# Reading the interface of a minibinder for a Weissella protein

The target is an ABC transporter substrate-binding protein from Weissella, possibly just one domain of it. Its site spans helices, strands and loops, and mixes nonpolar side chains with charged ones.

Target sequence: MNRIKNRDNEVSFFLHVLPDTIKSEVNVAQLGKVAKLYDDNKKAYVEPLALKSNGDKRPVLVGVHIGRLLRNEIKVGDVVLVTFLDRSIANFTGDNKPFELSSNRMHSLNDAFIIYVY

Starting binder, 70 residues: MLEMIRRMLESDSPKTRRTALVMWVNFLELAESEEDIRSAEALLRYAERQGLPEAAEMRREFDAIMRERQ

Computed backbone of the complex, before any changes:
């Protein structure tokens, strides 16, 4: 596999803007390669580039969402940054008050989406 | 997520603000409940009140997405 040149400023940028708690808890940044586009480019199969600690490949991410702002920019083979939605913080009210995380979740949806294309 | 997106929308970096916009649009597109939609709209209204640079594009995307849900 050809190594994709990493733009150090952009990668460092993402790491600087993400809160440490989110980085450590949700494994926010996964590099992956787009294996397939489907559903009118609204979804992708993404092959994670990072290996497990035992050297095995990570499972292909299925149903990765491609939002309307990136939908026409992504091609099979692109290297992308994938993150996961944690719905427990969906109760933003528009004021700067803290909101409570739900500790009782019926579904922990692994909603993955692409936030950057290299 | 929305709290992180808010902080990113307030960044001086255009690339940070663009990434936040992408994330917010993704959140709205993936919203499954009216509570999630209300939360996304609350952030949009906050961006508008604060005069954030991306607020106008957020409004356009919000209106487009809500039309598609009709």
């Amino acid at each position: 596999m050809n190594r994709i040149k990493n733009r150090d400023n952009e990668v460092s940028f993402f790491l600087h803007v993400l809160p440490d708690t989110i980085k450590s808890e949700v494994n926010v940044a996964q590099l992956g390669k787009v294996a397939k586009l489907y559903d009118d480019n609204k979804k992708a199969y993404v092959e994670p580039l990072a290996l497990k600690s035992n050297g095995d490949k990570r499972p292909v991410l299925v149903g990765v969402h491609i939002g309307r702002l990136l939908r026409n920019e992504i091609k099979v083979g692109d290297v992308v940054l994938v993150t996961f939605l944690d719905r427990s913080i969906a109760n933003f009210t528009g004021d700067n008050k803290p909101f409570e995380l739900s500790s009782n979740r019926m579904h922990s949806l692994n909603d993955a989406f692409i936030i950057y294309v290299y | 997520m929305l709290e992180m997106i808010r902080r990113m929308l307030e960044s001086d970096s255009p690339k940070t603000r663009r990434t936040a916009l992408v994330m917010w649009v993704n959140f709205l597109e993936l919203a499954e409940s009216e509570e999630d939609i209300r939360s996304a709209e609350a952030l949009l209204r906050y961006a508008e009140r604060q005069g954030l640079p991306e607020a106008a594009e957020m409004r356009r995307e919000f209106d487009a997405i809500m039309r598609e849900r009709q």

Every structure and outcome here is a computer prediction, with no binding measurement behind it. Each mutant is compared with the template, the best design so far, which is initially the starting binder. Residues belong to the binder unless marked as the target's.

## 1. A42N

Q: What does A42N, in helix 3, do?

A: It is strongly disfavored by the calculation. A42 has no steady target contact, yet the mutant cannot be placed reliably. Contacts do not explain this; asparagine, a poorer helix former than alanine, may disturb the fold.

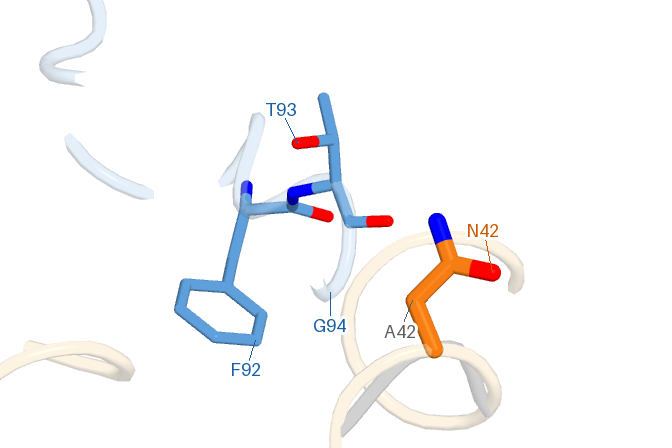
A42N with target F92, T93 and G94, showing the old side chain in gray, the new in orange and the target in blue. Throughout, dashed lines are the polar contacts of just the one model drawn; the text goes by what most predictions agree on, which may be fewer bonds.

## 2. M4F and E29L

Q: How does M4F in helix 1 fare alongside E29L in helix 2?

A: The pair is a large predicted loss, with no dependable pose. In the template, M4 rests on target L18 and I22, while E29 hydrogen-bonds to target H65 and the R68 backbone and forms a salt bridge with target R71. Leucine cannot supply those bonds, though the bulkier F4 may also contribute.

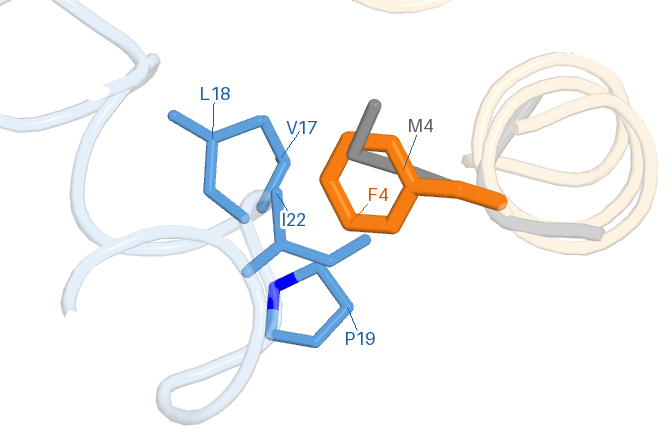
M4F with target V17, L18, P19 and I22.

## 3. L30K and E57D

Q: What follows from L30K in helix 2 and E57D in helix 4?

A: The mutant comes out far behind in the prediction, its placement uncertain. L30 lies against target H65, L85 and F113, whereas E57 only grazes target L69. A positive charge on that largely nonpolar patch, near target R87, is the likelier problem, but the edits are not separated.

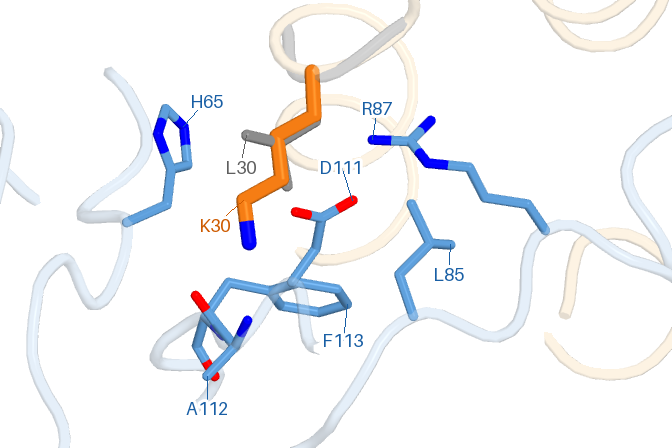
L30K with target H65, L85, R87 and F113.

## 4. R18I

Q: Does R18I, in helix 2, help or hurt?

A: It is expected to hurt. R18 only brushes target L69 and E73, but without it no reliable pose emerges. Losing a positive charge near the acidic target E73 may matter more than this light contact suggests.

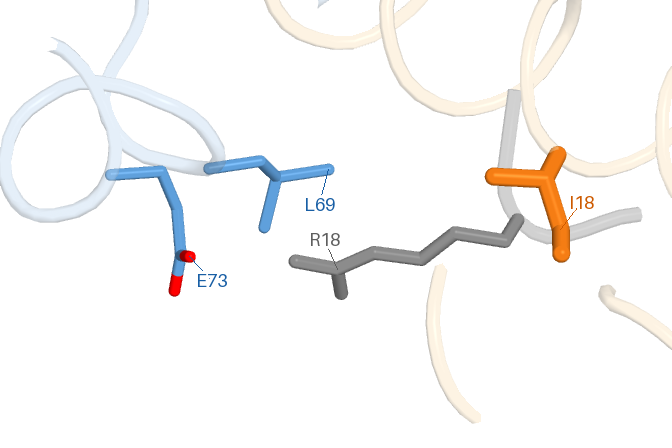
R18I with target L69 and E73.

## 5. L30F and L43Q

Q: How does L30F in helix 2 fare with L43Q in helix 3?

A: The pair is a large predicted gain and becomes the template. F30 keeps leucine's contacts with target H65 and F113, though not L85, and the pose shifts. T16 reaches target P19, while M1 leaves target F113 and E29 loses its hydrogen bond to target H65.

An aromatic ring plausibly suits these ring-bearing neighbors. Position 43 has no steady target contact before or after, but it could act through the fold, so neither edit earns sole credit.

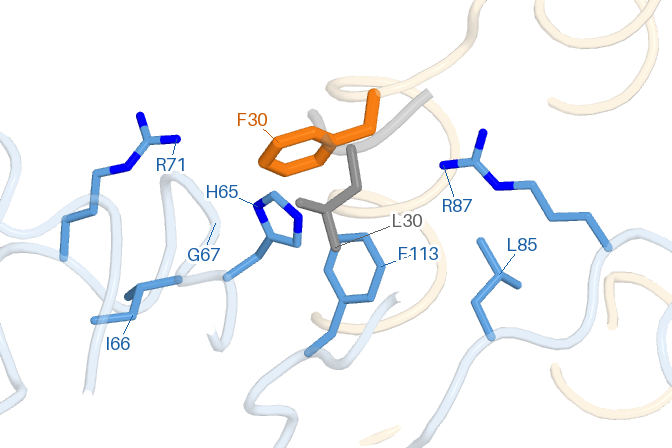
L30F with target H65, L85, R87 and F113.

## 6. S13D

Q: What does S13D, in the loop before helix 2, do?

A: It comes out ahead in the prediction and joins L30F and L43Q in the template. S13 has no steady target contact, and D13 merely skims target P19 and T21. Elsewhere, R7 gains contact with target E25 and M8 with target V26, while T16 trades target P19 for a hydrogen bond to target T21. Aspartate often stabilizes the start of a helix, so it may help by positioning its neighbors.

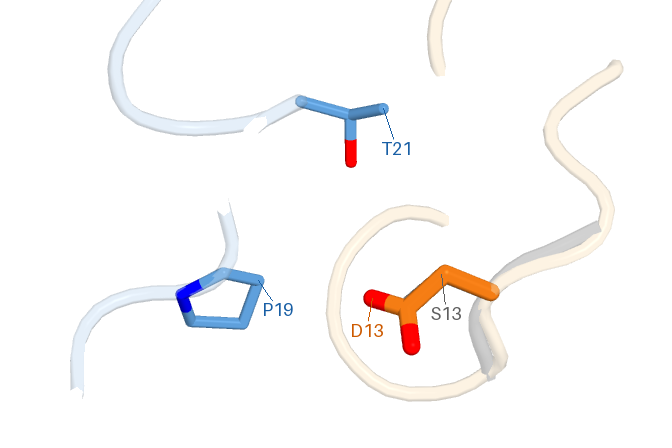
S13D with target P19 and T21.

## 7. R7Y

Q: How does R7Y, in helix 1, compare?

A: It is a large predicted loss. R7 forms a salt bridge with target E25, whereas the uncharged Y7 finds no lasting partner. The pose shifts, M8 leaves target E25 and V26, and K15 leaves target P19. The charge pair probably helps hold helix 1 in place.

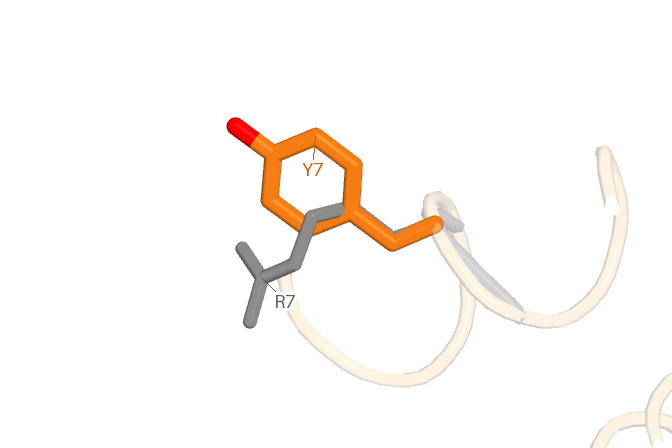
R7Y, with no target residue drawn.

## 8. T16L

Q: What is the effect of T16L, early in helix 2?

A: The edit is disfavored by the calculation. T16 hydrogen-bonds to target T21 and touches target I22; L16, lacking a hydroxyl, only grazes target F14 and L18. R7 and M8 also lose packing on the target, suggesting that the small polar residue helps align this end of the binder.

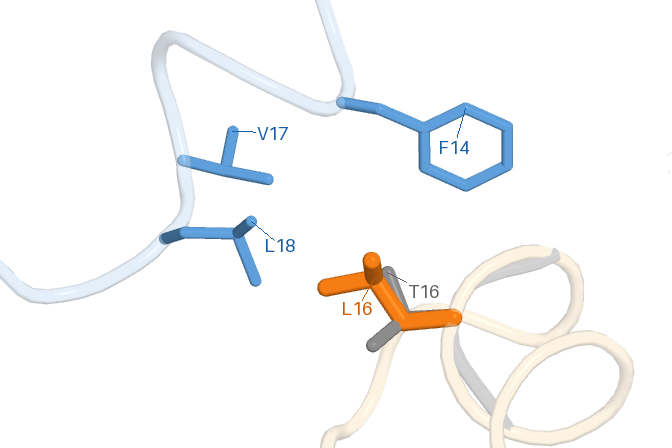
T16L with target F14, V17 and L18.

## 9. M4K and E29D

Q: What happens with M4K in helix 1 and E29D in helix 2?

A: Together they are expected to hurt greatly, and the model settles on no clear pose. M4 now lies on target E25 and V26, and E29 binds the target's R68 backbone and R71 side chain. Aspartate keeps the charge but may fall short, while lysine puts a charge beside a valine. Either could be responsible.

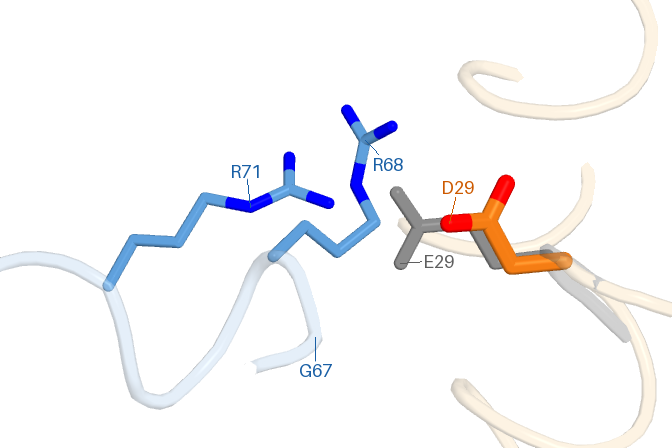
E29D with target G67, R68 and R71.

## 10. K15Q and I65L

Q: How do K15Q in helix 2 and I65L in helix 4 fare?

A: They come out behind in the prediction. Q15 still touches target P19 and L65 still touches target R68, as their predecessors do, but M4 loses target V26. These contacts do little to explain the result or to assign it to one edit.

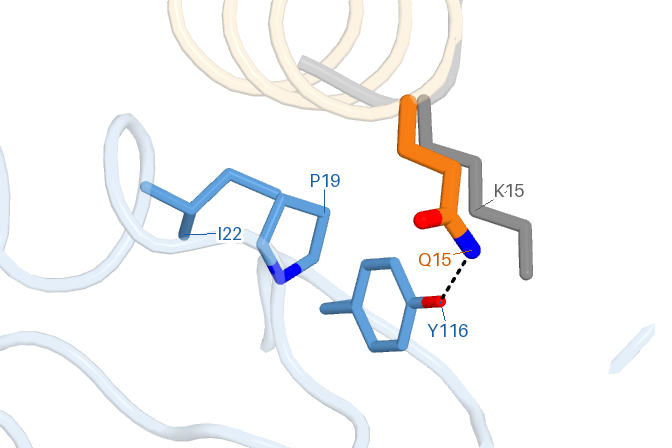
K15Q with target P19, I22 and Y116.

## 11. E68A

Q: What does E68A, in helix 4, do?

A: The calculation strongly disfavors it. Binder E68 forms a salt bridge with target R68, which the short, neutral alanine cannot replace. E32 also loses packing against target R87. The bridge appears important even though E61 pairs with the same arginine in the template.

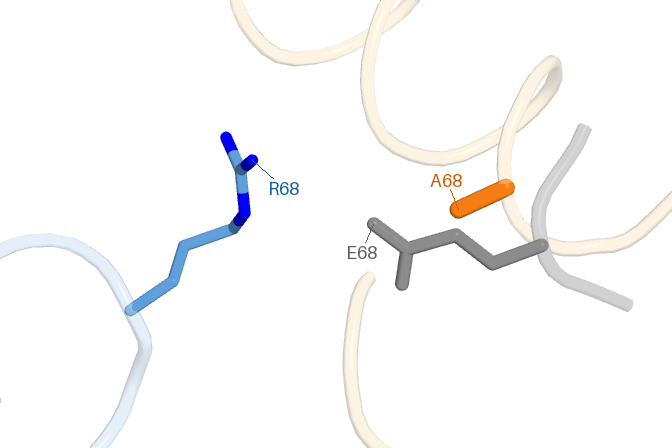
Binder E68A with target R68.

## 12. T19I

Q: Is T19I, in helix 2, a gain or a loss?

A: It is a predicted loss. I19 keeps threonine's contacts with target I22 and I115 and adds target Y116, while K15 and N26 gain hydrogen bonds to the target backbone. However, M4 loses target V26, R7 its packing on target E25, and T16 its packing on target T21. The local gains seem to come at the expense of the wider fit.

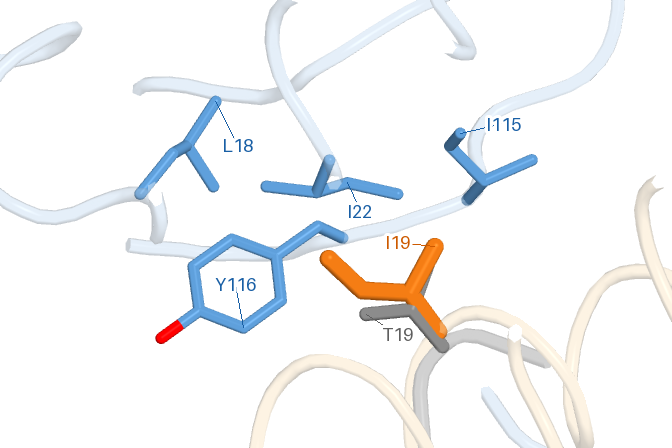
T19I with target L18, I22, I115 and Y116.

## 13. T16P and I65T

Q: What comes of T16P in helix 2 with I65T in helix 4?

A: The mutant falls far behind in the prediction. T65 hydrogen-bonds to target R68 where isoleucine packs against it, and E61 gains a backbone hydrogen bond to that arginine. P16, though, loses threonine's hold on target T21 and I22, and helix 1 sheds contacts. That echoes T16L and points toward the proline, without clearing I65T.

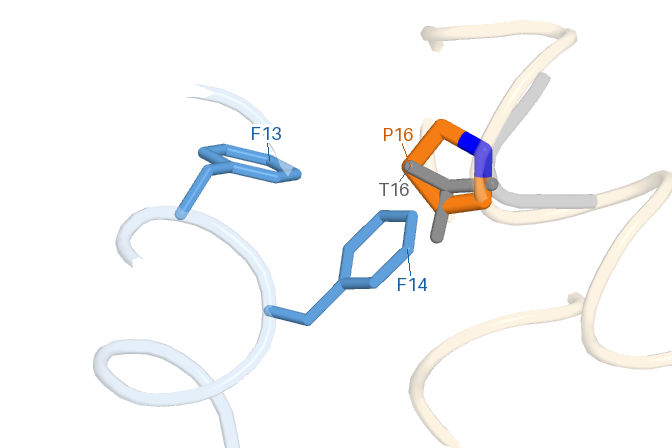
T16P with target F13 and F14.

## 14. L21E

Q: How does L21E, in helix 2, fare?

A: It is expected to hurt badly. L21 sits against target L69, and with glutamate the binder has no convincing placement. A charge probably suits this leucine-to-leucine contact poorly.

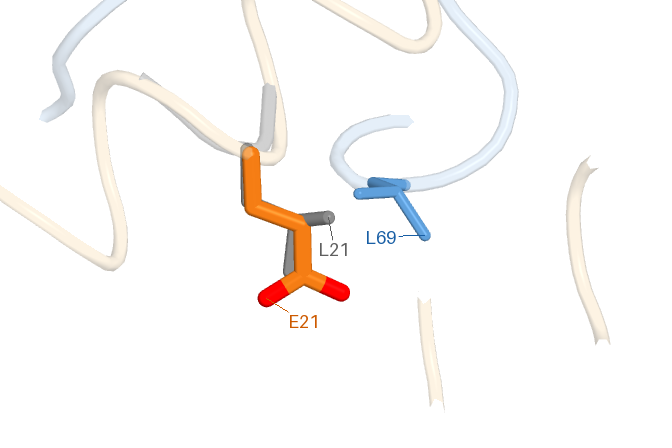
L21E with target L69.

## 15. V25S and F30L

Q: What do V25S and F30L, both in helix 2, do?

A: They bring a large predicted loss and an unresolved pose. V25 covers target R68 and L69, and F30 meets target H65 and F113. Serine gives up nonpolar surface, and leucine gives up the ring. Since the starting binder has an interface with L30, that reversion alone may not account for the result.

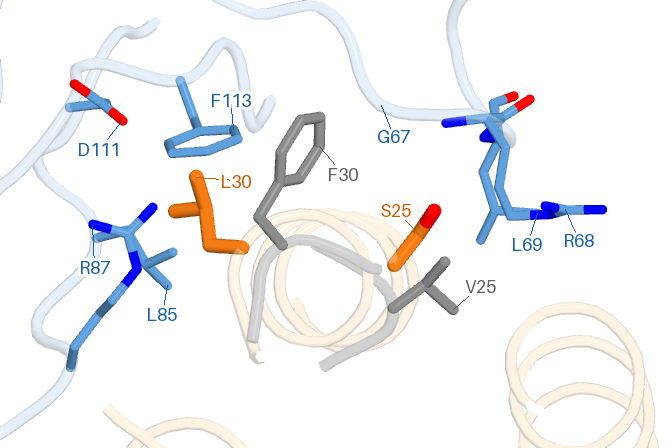
F30L and V25S with target R68, L69, L85, R87 and F113.

## 16. T19V

Q: What is the effect of T19V, in helix 2?

A: It is heavily disfavored by the calculation. V19 keeps target I115 but loses target I22, and R7, M8 and K15 all lose packing. Valine is about threonine's size, so bulk is an unlikely cause. With isoleucine also behind, the hydroxyl may matter, although no hydrogen bond from it to the target is seen.

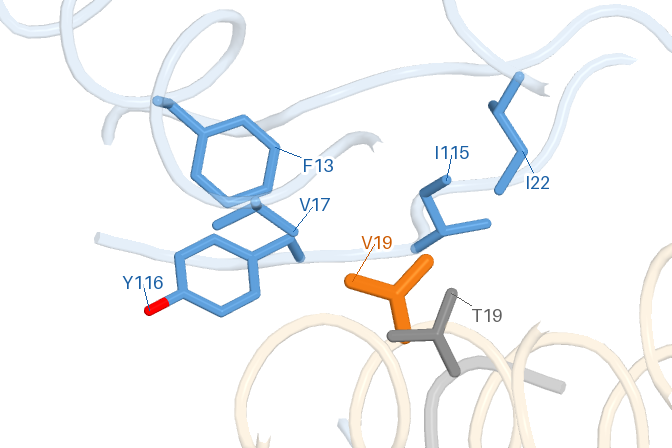
T19V with target V17, I22, I115 and Y116.

## 17. T16I

Q: How does T16I, in helix 2, compare?

A: It comes out behind in the prediction. The pose shifts, I16 meets target F13 instead of T21 and I22, and R7 and M8 lose packing. Isoleucine branches as threonine does, so the missing hydroxyl, which leucine and proline also lack, is a plausible cause.

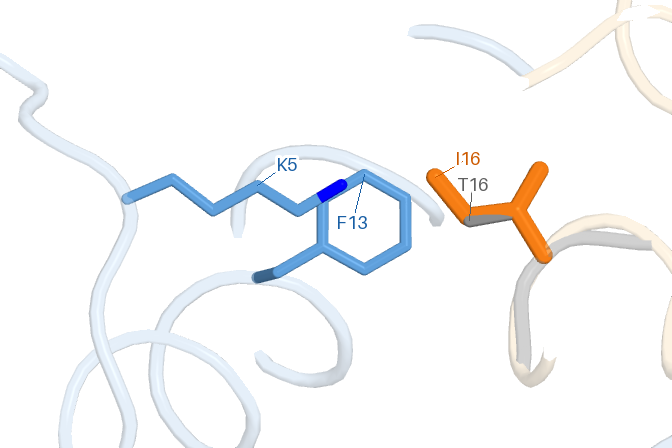
T16I with target K5 and F13.

## 18. L21R and M23H

Q: What follows from L21R and M23H, both in helix 2?

A: The predicted loss is large, and no trustworthy pose remains. In the template, L21 touches target L69, and M23 touches target V26 and I115. Both edits put polar groups against nonpolar partners. L21E suggests that charge at position 21 could be enough, but M23H is not tested alone.

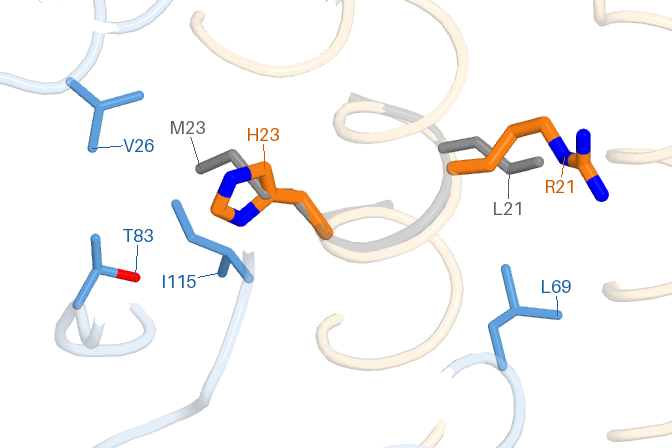
M23H and L21R with target V26, L69 and I115.

## 19. F30V

Q: What does F30V, in helix 2, do?

A: It is expected to hurt severely, leaving the placement in doubt. F30 lies against target H65 and F113, with a backbone hydrogen bond to target R87. Valine is probably too short to span this patch, and is less suited to a helix.

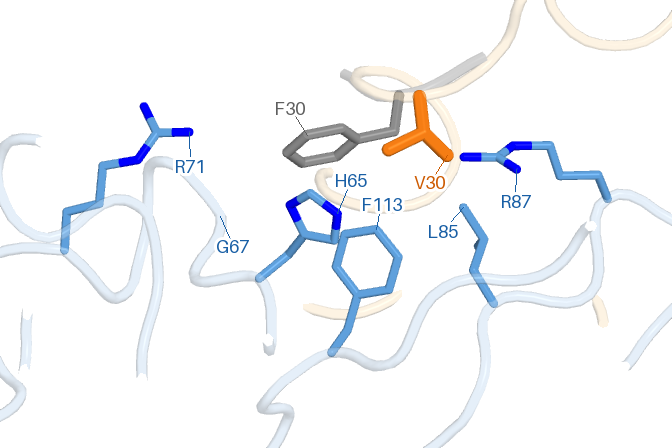
F30V with target H65, L85, R87 and F113.

## The best design

The best design carries S13D, L30F and L43Q. It comes out far ahead of the starting binder in the prediction, and its interface is modelled with confidence.

Final sequence: MLEMIRRMLESDDPKTRRTALVMWVNFLEFAESEEDIRSAEAQLRYAERQGLPEAAEMRREFDAIMRERQ

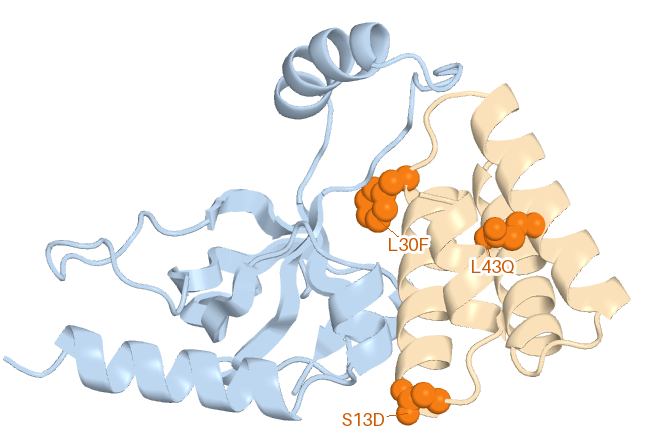
The final complex, with the target pale blue, the binder pale orange and side chains that differ from the start as orange spheres.

## What this target wants

The predictions favor a nonpolar face on helix 2. L21, V22 and V25 cover target L69, M23 meets target V26 and I115, and a large side chain at position 30, best phenylalanine among those tried, meets target H65 and F113. V22 is never edited, and the evidence for M23 and V25 comes only from paired edits.

Around that face, they favor complementary charges: R7 for target E25, R18 for target E73, E68 for target R68 and, less certainly, E29 for target R71. They also favor threonine at positions 16 and 19, and aspartate at 13, which seems to act indirectly.

The changes to avoid, by these predictions, are charge at position 21, a small side chain at 30, nonpolar replacements for the two threonines, and removal of salt bridges. Added local contacts are no guarantee of a gain, and even a position away from the interface, such as A42, can be sensitive.